# Designing a minibinder against a TIGR03759 family protein

The target is a TIGR03759 family integrating conjugative element protein from Pseudomonadota.

Target sequence: MTVYNLRMFTMTGVILITAADMANAATNSSAQSTSREHQSALLDSQSQSSDEMLARDWNLSTQEWQRYQTLMQSSRGVYSPGLDPLTALGIEARNDEERRRYAELQVKAEAQRTAKELAYQRAYDDAFKRLYPNLMPIASSASQGATASPANQGNGRLAVFVKDDCPECSVRVKALQAQKQPFDVYMVGSQNDDERIRNWAIVSGIDPVNVRTRQITLNHDAGRWFGLSLGGELPAVVREVNGQWLRQ

Starting binder sequence: MSEAVREFIKRMQEVEKRAGEISPEEKADIVQGLYNEMQALINDDDISEAEHILSVMMYKRFKKFLLRR

The two are predicted to dock like this:
């Protein structure tokens, strides 16, 4: 039972922070106290302190923070609810200098958020290894980052670009296998779905032994076909010749 | 800047130049490939922490650019 941990670890997709999801402007666990009289005095004091703390958190003056609150209580807040202060102030900047300032603050804030998220991701991975030392993630899936060239560059192997629902692709692959050609299959439009590639390989009559021995490899395209810029219909069989990828 | 990060930047620039030629299905494949490369970069101990952060930021911005329709 191979654990395809890329799917389990689509939590790494969480690191892709839809940071445009500006709802995180809400560290507004603003204190709700218990007594009504105490609550009223606390809210006034906490509101001023909260504004100063929130402004500092965003590297803004108290006046800039208050302007942001005013913007979000008016038409900007209706059209774009949940904007973070830097985006809202940047969109509603009164001149180019102000717009540049908010853009620079946003880039720095993104870098700080990204740094914290990477630190947490690494700590999570370390904790997982400690708590589940006998469950290895499949690291090779993530580490096979998209190069512009197919795998096994420069070794003379054929790269075969296929798509789903393609009888011609199956015919081509069967022929190559029957000729005992080593080749690497790249499925265009596989949507990172391993079962789609596996089912296609079964229908196409690919011998599992050839896959286990890596005579034939099965891969997601992941943009390789586009990067080759060769055009034409799939299936496409290509090989690197003298540094150039050519249709065969 | 490391060569791996330079190649990552160059690949995004090549995609950008041809963005008008890219079908929706191709966009998904390209985004997946860029994600895989970004993950490889952030796991490469020979690349500085600043470059790890930059790679993530560039990927996120480019994904928004490519998928904004």
């Amino acid at each position: 039972m191979t654990v395809y941990n890329l799917r389990m670890f689509t939590m790494t997709g969480v690191i892709l922070i839809t940071a445009a999801d500006m709802a995180n402007a809400a560290t507004n666990s603003s204190a709700q106290s218990t007594s009504r009289e105490h609550q009223s005095a606390l809210l006034d004091s906490q509101s001023q302190s909260s504004d100063e703390m929130l402004a500092r958190d965003w590297n803004l003056s108290t006046q800039e923070w208050q302007r942001y609150q005013t913007l979000m209580q008016s038409s900007r807040g209706v059209y774009s609810p949940g904007l973070d202060p830097l985006t809202a102030l940047g969109i509603e900047a009164r001149n180019d200098e102000e717009r540049r300032r908010y853009a620079e603050l946003q880039v720095k804030a993104e870098a700080q958020r990204t740094a914290k998220e990477l630190a947490y991701q690494r700590a999570y991975d370390d904790a997982f290894k400690r708590l589940y030392p006998n469950l290895m993630p499949i690291a090779s899936s993530a580490s096979q980052g998209a190069t512009a060239s197919p795998a096994n560059q420069g070794n003379g192997r054929l790269a075969v670009f296929v798509k789903d629902d393609c009888p011609e692709c199956s015919v081509r692959v069967k022929a190559l296998q029957a000729q005992k050609q080593p080749f690497d299959v790249y499925m265009v439009g596989s949507q990172n779905d391993d079962e789609r590639i596996r089912n296609w390989a079964i229908v196409s009559g690919i011998d599992p032994v050839n896959v286990r021995t890596r005579q034939i490899t099965l891969n997601h395209d992941a943009g390789r076909w586009f990067g080759l810029s060769l055009g034409g219909e799939l299936p496409a069989v290509v090989r690197e010749v003298n540094g150039q990828w050519l249709r065969q | 800047m490391s060569e791996a990060v330079r190649e990552f930047i160059k690949r995004m620039q090549e995609v950008e130049k041809r963005a008008g030629e890219i079908s929706p299905e191709e966009k998904a494949d390209i985004v997946q490939g860029l994600y895989n490369e970004m993950q490889a970069l952030i796991n490469d101990d020979d690349i500085s922490e600043a470059e790890h952060i930059l790679s993530v930021m560039m990927y996120k911005r480019f994904k928004k650019f490519l998928l904004r329709r």

All structures and outcomes here are computed predictions, and none has been tested by experiment.

## Step 1: Positions 30, 35 and 60

Mutating the starting binder with Ile30Asn, Tyr35Trp and Lys60Tyr is predicted to weaken binding. Lys60, on the binder's third helix, forms a salt bridge with target Glu117, whereas the uncharged tyrosine finds no lasting partner. Asn30 still lies against target Phe226, but an amide probably suits that ring less than isoleucine does. Position 35 remains peripheral. Any of the three mutations could contribute, and the starting design stays as the parent.

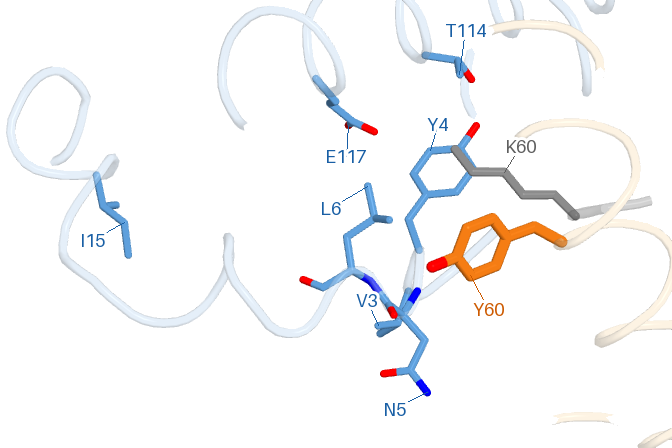
Lys60Tyr near target Thr114 and Glu117, with the old side chain gray, the new one orange and target residues blue. These views use one predicted model apiece and draw its polar contacts as dashes; the description keeps to bonds found in a majority of the models.

## Step 2: Positions 39 and 40

Gln39Ser and Ala40Tyr together are expected to reduce affinity. Both lie on the second helix and only graze the target in the parent. Ser39 loses even that, while Tyr40 stretches along target Ser143, Gln144 and Gly145 and hydrogen bonds to the glycine's backbone. Meanwhile, binder Val56 comes away from target Leu118. The new peripheral contacts may be worth less than this hydrophobic one.

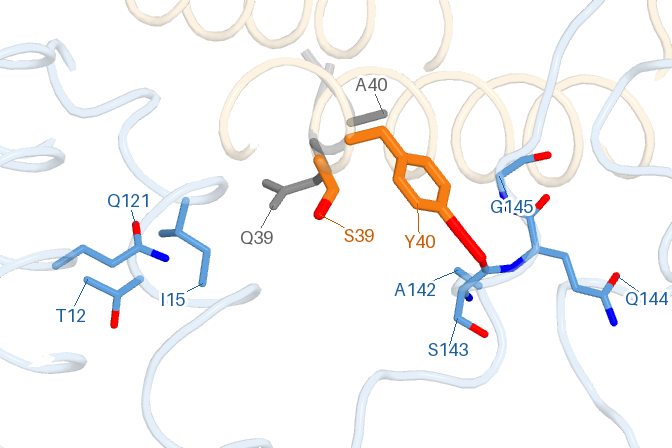
Gln39Ser and Ala40Tyr beside target Gln121, Ala142, Ser143, Gln144 and Gly145.

## Step 3: Positions 18 and 64

The pair Arg18Asn and Lys64Leu is predicted to destabilize the complex. From the first helix, Arg18 leans on target Phe226 and hydrogen bonds to its backbone and to Ser229. In this model the shorter asparagine only brushes Phe226, and the binder moves, again separating its Val56 from target Leu118. Position 64 has no steady contact either way, so position 18 is the likelier cause.

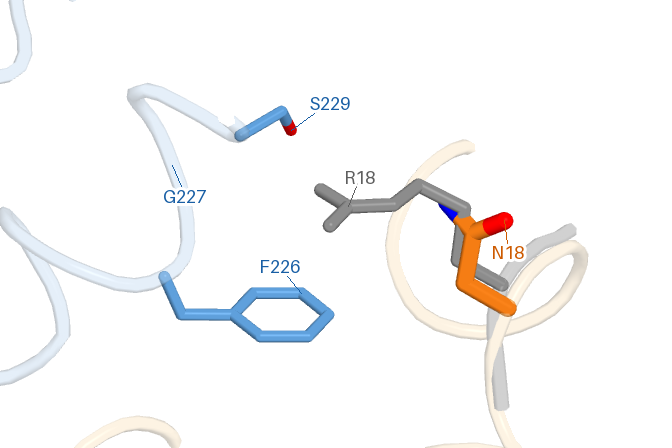
Arg18Asn next to target Phe226, Gly227 and Ser229.

## Step 4: Positions 18 and 37

With Arg18His and Glu37Asp, predicted binding is essentially unchanged. His18 keeps a hydrogen bond to target Ser229 but gives up Phe226, while Asp37 gains a salt bridge with target Arg224. As the binder resettles, its Arg11 reaches the backbone of target Ala222, and its Asp29 leaves Gly189, Asp221 and Ala222 on the target. Gains and losses seem to cancel, and the parent is retained.

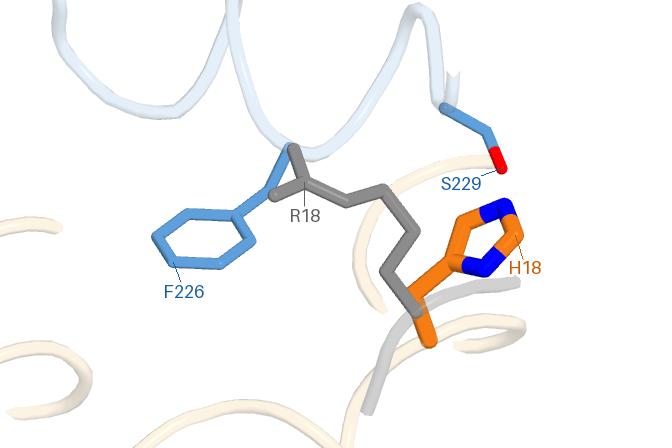
Arg18His with target Phe226 and Ser229, the old binder superimposed on the new pose.

## Step 5: Positions 37 and 53

Introducing Glu37Val and Ile53Met is predicted to impair binding. Methionine covers the same target residues as the third helix's Ile53, namely Ala111, Thr114 and Ala115, and position 37 stays marginal. The binder moves, however, loosening its Arg18 from target Phe226 and its Asp29 from target Ala222. A rigid, branched isoleucine may seat the helix better, though the local contacts do not explain the result.

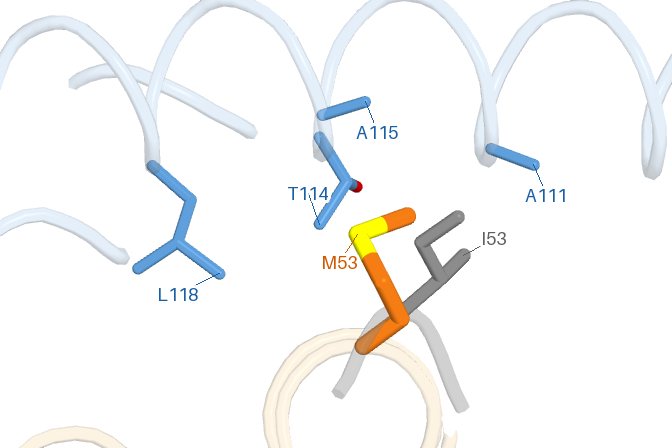
Ile53Met against target Ala111, Thr114, Ala115 and Leu118.

## Step 6: Positions 22 and 57

Lower affinity is expected from Ile22Ala combined with Met57Leu. Ala22, in the loop after the first helix, still meets target Phe226. Leu57 preserves methionine's contacts with target Glu110 and Ala111 and adds Thr114. The binder shifts with no evident loss of contacts, so the cause is unclear, although alanine presumably buries less of the phenylalanine.

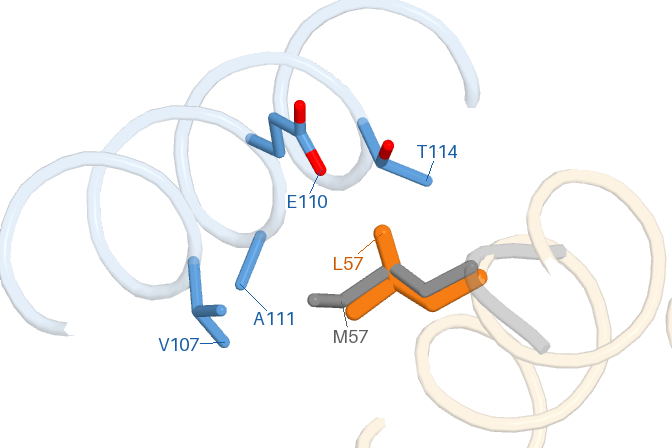
Met57Leu among target Val107, Glu110, Ala111 and Thr114.

## Step 7: Positions 33, 35 and 42

Gly33Leu, Tyr35His and Ile42Trp are predicted to destabilize the complex severely. The binder can no longer be placed reliably, leaving only the parent's contacts to reason from. There, Gly33 sits near target Ala222, and Ile42 rests on target Leu118 while its backbone accepts a hydrogen bond from Arg122. Added bulk at either position could keep the second helix from approaching the target.

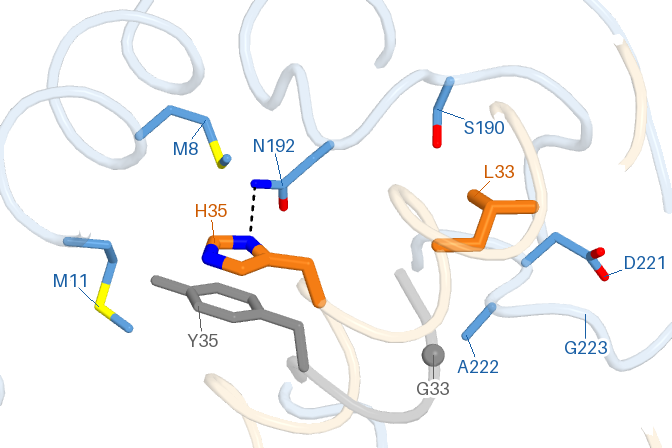
Gly33Leu and Tyr35His in the region of target Met8, Met11, Asn192 and Ala222.

## Step 8: Positions 18, 40 and 59

A large loss of affinity is expected from Arg18Asp, Ala40Ser and Tyr59Glu, again without a dependable binding arrangement. Ala40 and Tyr59 have little or no target contact in the parent, which points toward position 18. Aspartate lacks arginine's reach and cannot replace it as a donor to the backbone of target Phe226. Effects of the other mutations on the binder's fold remain possible.

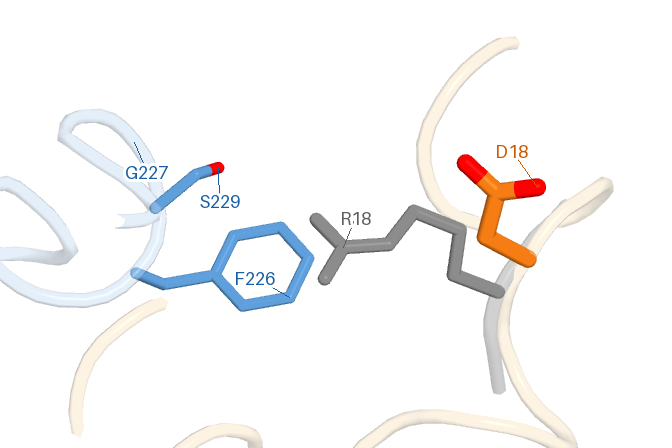
Arg18Asp near target Phe226, Gly227 and Ser229.

## Step 9: Positions 39, 40 and 52

The combination of Gln39Arg, Ala40Glu and His52Gly is predicted to weaken binding, and where the binder sits becomes uncertain. Glycine removes the side chain that hydrogen bonds to target Arg122 and may also loosen the third helix. The two new charges occupy the edge of the interface, and their share cannot be separated out.

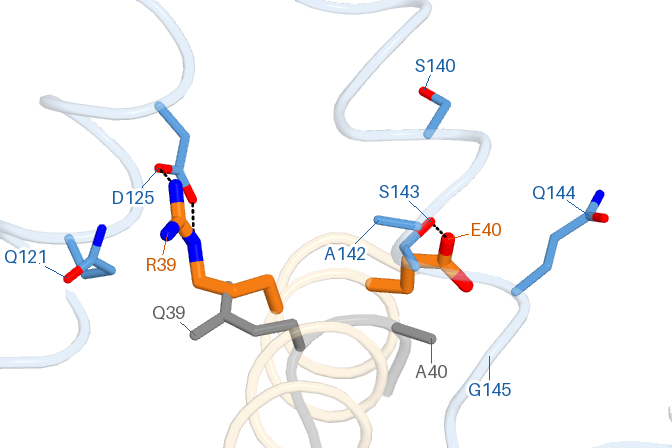
Gln39Arg and Ala40Glu near target Gln121, Asp125, Ala142 and Ser143.

## Step 10: Positions 29, 42 and 49

Together, Asp29Val, Ile42Gln and Glu49Asp are predicted to impair binding greatly. No trustworthy placement emerges, but each mutation alters a working contact. Valine cannot reproduce Asp29's hydrogen bond to the backbone of target Gly189, glutamine puts a polar group by target Leu118, and aspartate may be too short to maintain Glu49's salt bridge with target Arg122.

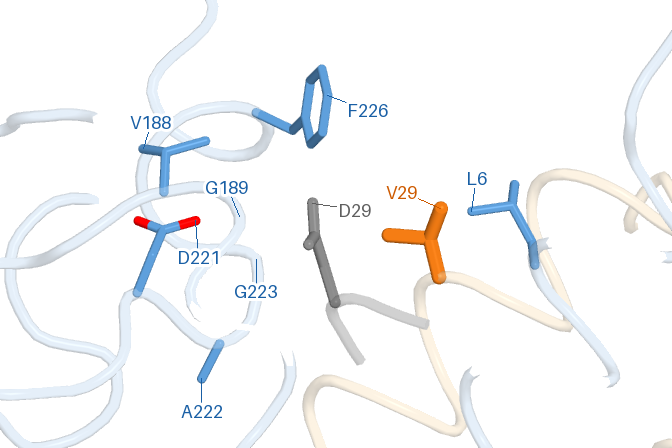
Asp29Val near target Val188, Gly189, Asp221, Ala222 and Gly223.

## Step 11: Positions 22 and 30

Ile22Leu with Ile30Tyr is expected to reduce affinity. Both new side chains keep contact with target Phe226, and Tyr30 extends to Gly223. Binder Gln32 gains a hydrogen bond to target Asn192, but binder Asp29 loses its contact with Ala222 and its main-chain bond to Gly223. The larger ring may be pushing the second helix off this target loop.

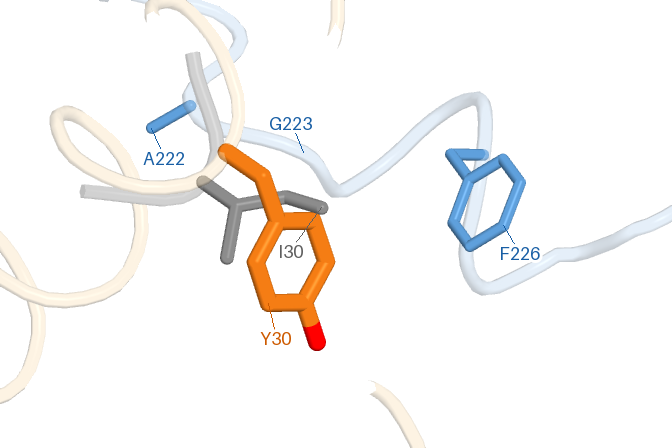
Ile30Tyr against target Ala222, Gly223 and Phe226.

## Step 12: Positions 22, 29 and 57

Ile22Arg, Asp29Gln and Met57Val are predicted to destabilize the complex. The binder adopts a different orientation: Arg22 leaves target Phe226 and merely skims Gln153, while Gln29 trades the target's Gly189 and Gly223 region for Pro150. Val57 still reaches target Glu110. Losing both hydrophobic cover on Phe226 and the nearby hydrogen bonds plausibly releases this end of the binder.

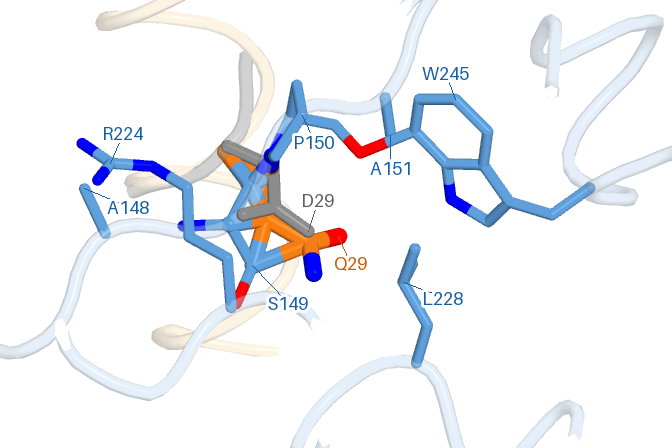
Asp29Gln near target Ser149, Pro150 and Arg224, with the old binder overlaid on the new pose.

## Step 13: Positions 26, 35 and 60

Glu26Met, Tyr35Glu and Lys60Arg are predicted to strengthen binding greatly. Glu26 scarcely reaches target Phe226, whereas methionine settles against Val188, Gly189 and Phe226, a largely nonpolar pocket better suited to it than to a carboxylate. Arg60 preserves the salt bridge with target Glu117, and Glu35 has no steady target contact.

The binder also adjusts, bringing its Arg11 to the backbone of target Ala222 and moving its Asp29 away from target Asp221, a like charge. A similar rearrangement in step 4 brings no net benefit, so Met26 is the most plausible contributor, though it is not tested alone. This design becomes the parent.

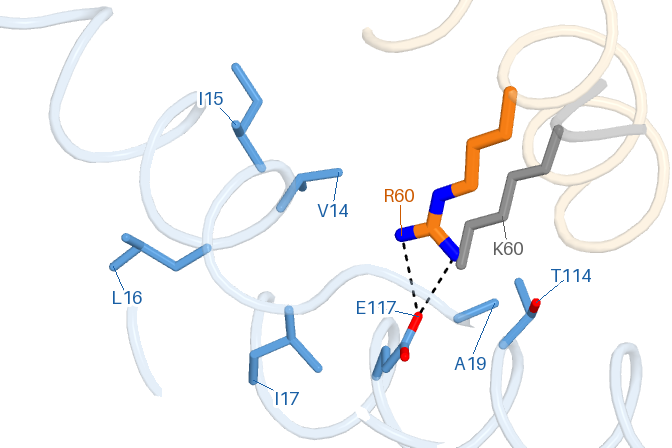
Lys60Arg beside target Thr114 and Glu117.

## Step 14: Positions 18, 36 and 42

Adding Arg18Asn, Asn36Met and Ile42Met is predicted to weaken binding sharply. This time Asn18 hydrogen bonds to both target Ser229 and the backbone of Phe226, though it lacks arginine's packing. Met42 touches target Leu118 but loses the backbone bond to Arg122. Met36 lies against target Asn192, and binder Asp29 loses its hydrogen bonds to that residue. Methionine may be displacing a useful polar interaction, but the contacts only partly explain so large a drop.

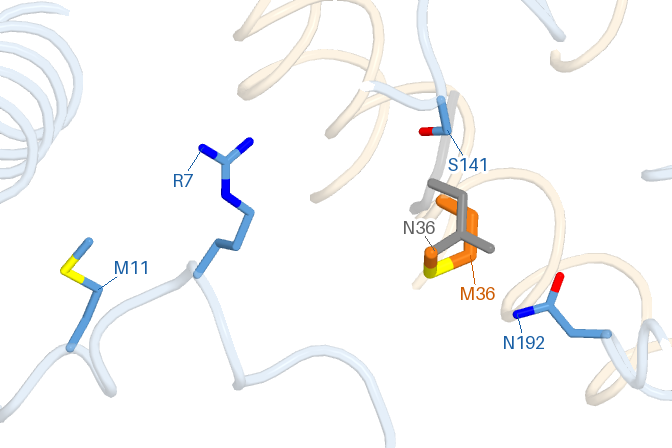
Asn36Met near target Arg7, Met11, Ser141 and Asn192.

## Step 15: Positions 34 and 43

Leu34Met and Asn43Arg are expected to enhance affinity. Asn43 has no stable target partner, while the longer, positive arginine forms a salt bridge with target Asp125. Met34 makes firm contact with target Ala222, which leucine only grazes. With a small shift, binder Ile42 exchanges its backbone bond to target Arg122 for packing against Leu118. Either mutation could help, and both are carried into the new parent.

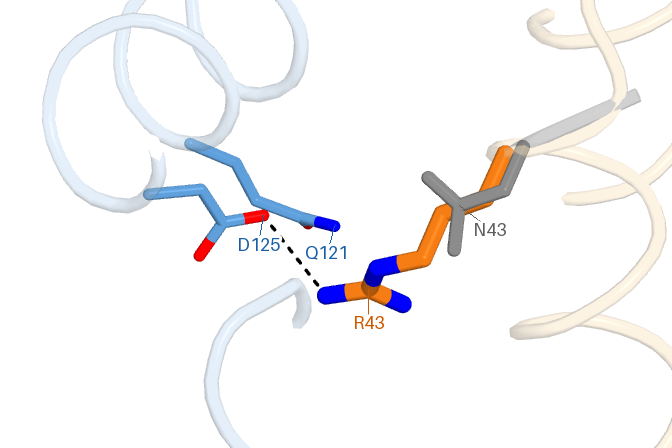
Asn43Arg with target Gln121 and Asp125.

## Step 16: Positions 3 and 18

The mutations Glu3Lys and Arg18Tyr are predicted to impair binding substantially. Lys3 gains a contact with target Gln153, and Tyr18 rests on target Ser229 as arginine does. The binder moves, but these contacts do not account for the loss. Both mutations alter the first helix's charge pattern, which might matter. The parent is unchanged.

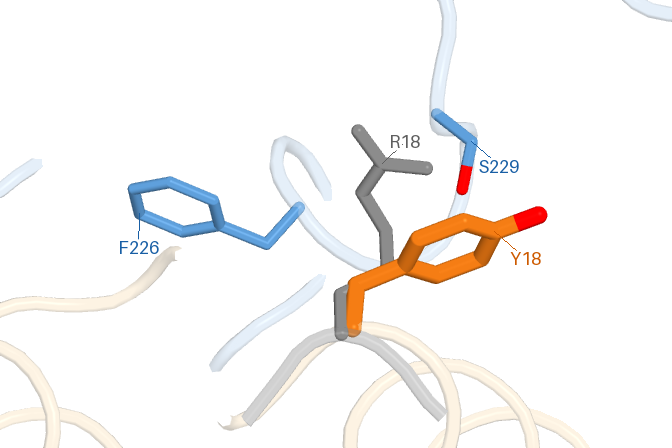
Arg18Tyr beside target Phe226 and Ser229.

## Step 17: Positions 21 and 42

Affinity is expected to fall with Glu21Leu and Ile42Ser. Position 21 only brushes target Phe226 with either side chain. The small, polar Ser42 gives up isoleucine's close fit against target Leu118, leaving glancing contacts there and at Gln121. Lost hydrophobic packing is the likelier explanation, and neither mutation is kept.

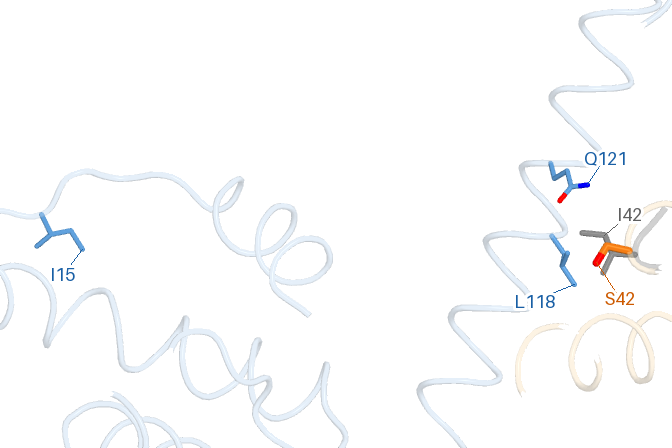
Ile42Ser near target Ile15, Leu118 and Gln121.

## What the predictions favor

The best design comes from step 15 and carries Glu26Met, Leu34Met, Tyr35Glu, Asn43Arg and Lys60Arg. Its interface is modelled with confidence, and it is predicted to bind far more strongly than the starting design.

Final binder sequence: MSEAVREFIKRMQEVEKRAGEISPEMKADIVQGMENEMQALIRDDDISEAEHILSVMMYRRFKKFLLRR

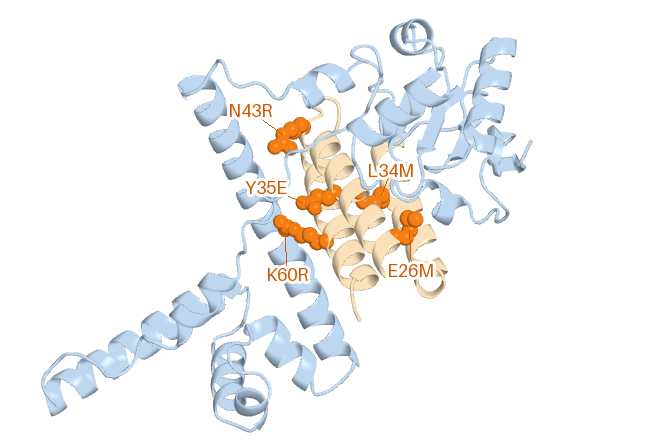
The final complex, with the target pale blue, the binder pale orange and side chains that differ from the start as orange spheres.

The predictions favor a binder that holds two regions of the target, although grouped mutations leave individual preferences tentative. Around target Phe226 and Ala222, they favor aliphatic side chains: binder Ile22, Met26, Ile30 and Met34. Polar contacts surround these, with binder Asp29 bonding to target Gln191 and Asn192, binder Arg11 to the backbone of target Ala222, and binder Glu37 pairing with target Arg224. Arginine remains the preferred residue at binder position 18, with histidine tolerated in one combination.

Along the target helix from Glu110 to Asp125, binder Ile42, Ile53, Val56 and Met57 supply the hydrophobic packing. Complementary charges flank them, pairing binder Arg60, Glu49 and Arg43 with target Glu117, Arg122 and Asp125, respectively, while binder His52 also hydrogen bonds to Arg122.

The predictions argue against bulky residues at binder positions 30 and 33, polar or aromatic replacements for Ile42, and mutations that remove the hydrogen bonds of Asp29 and His52 or the positive charge at position 60. They also give little reward for peripheral contacts gained at the expense of these two regions.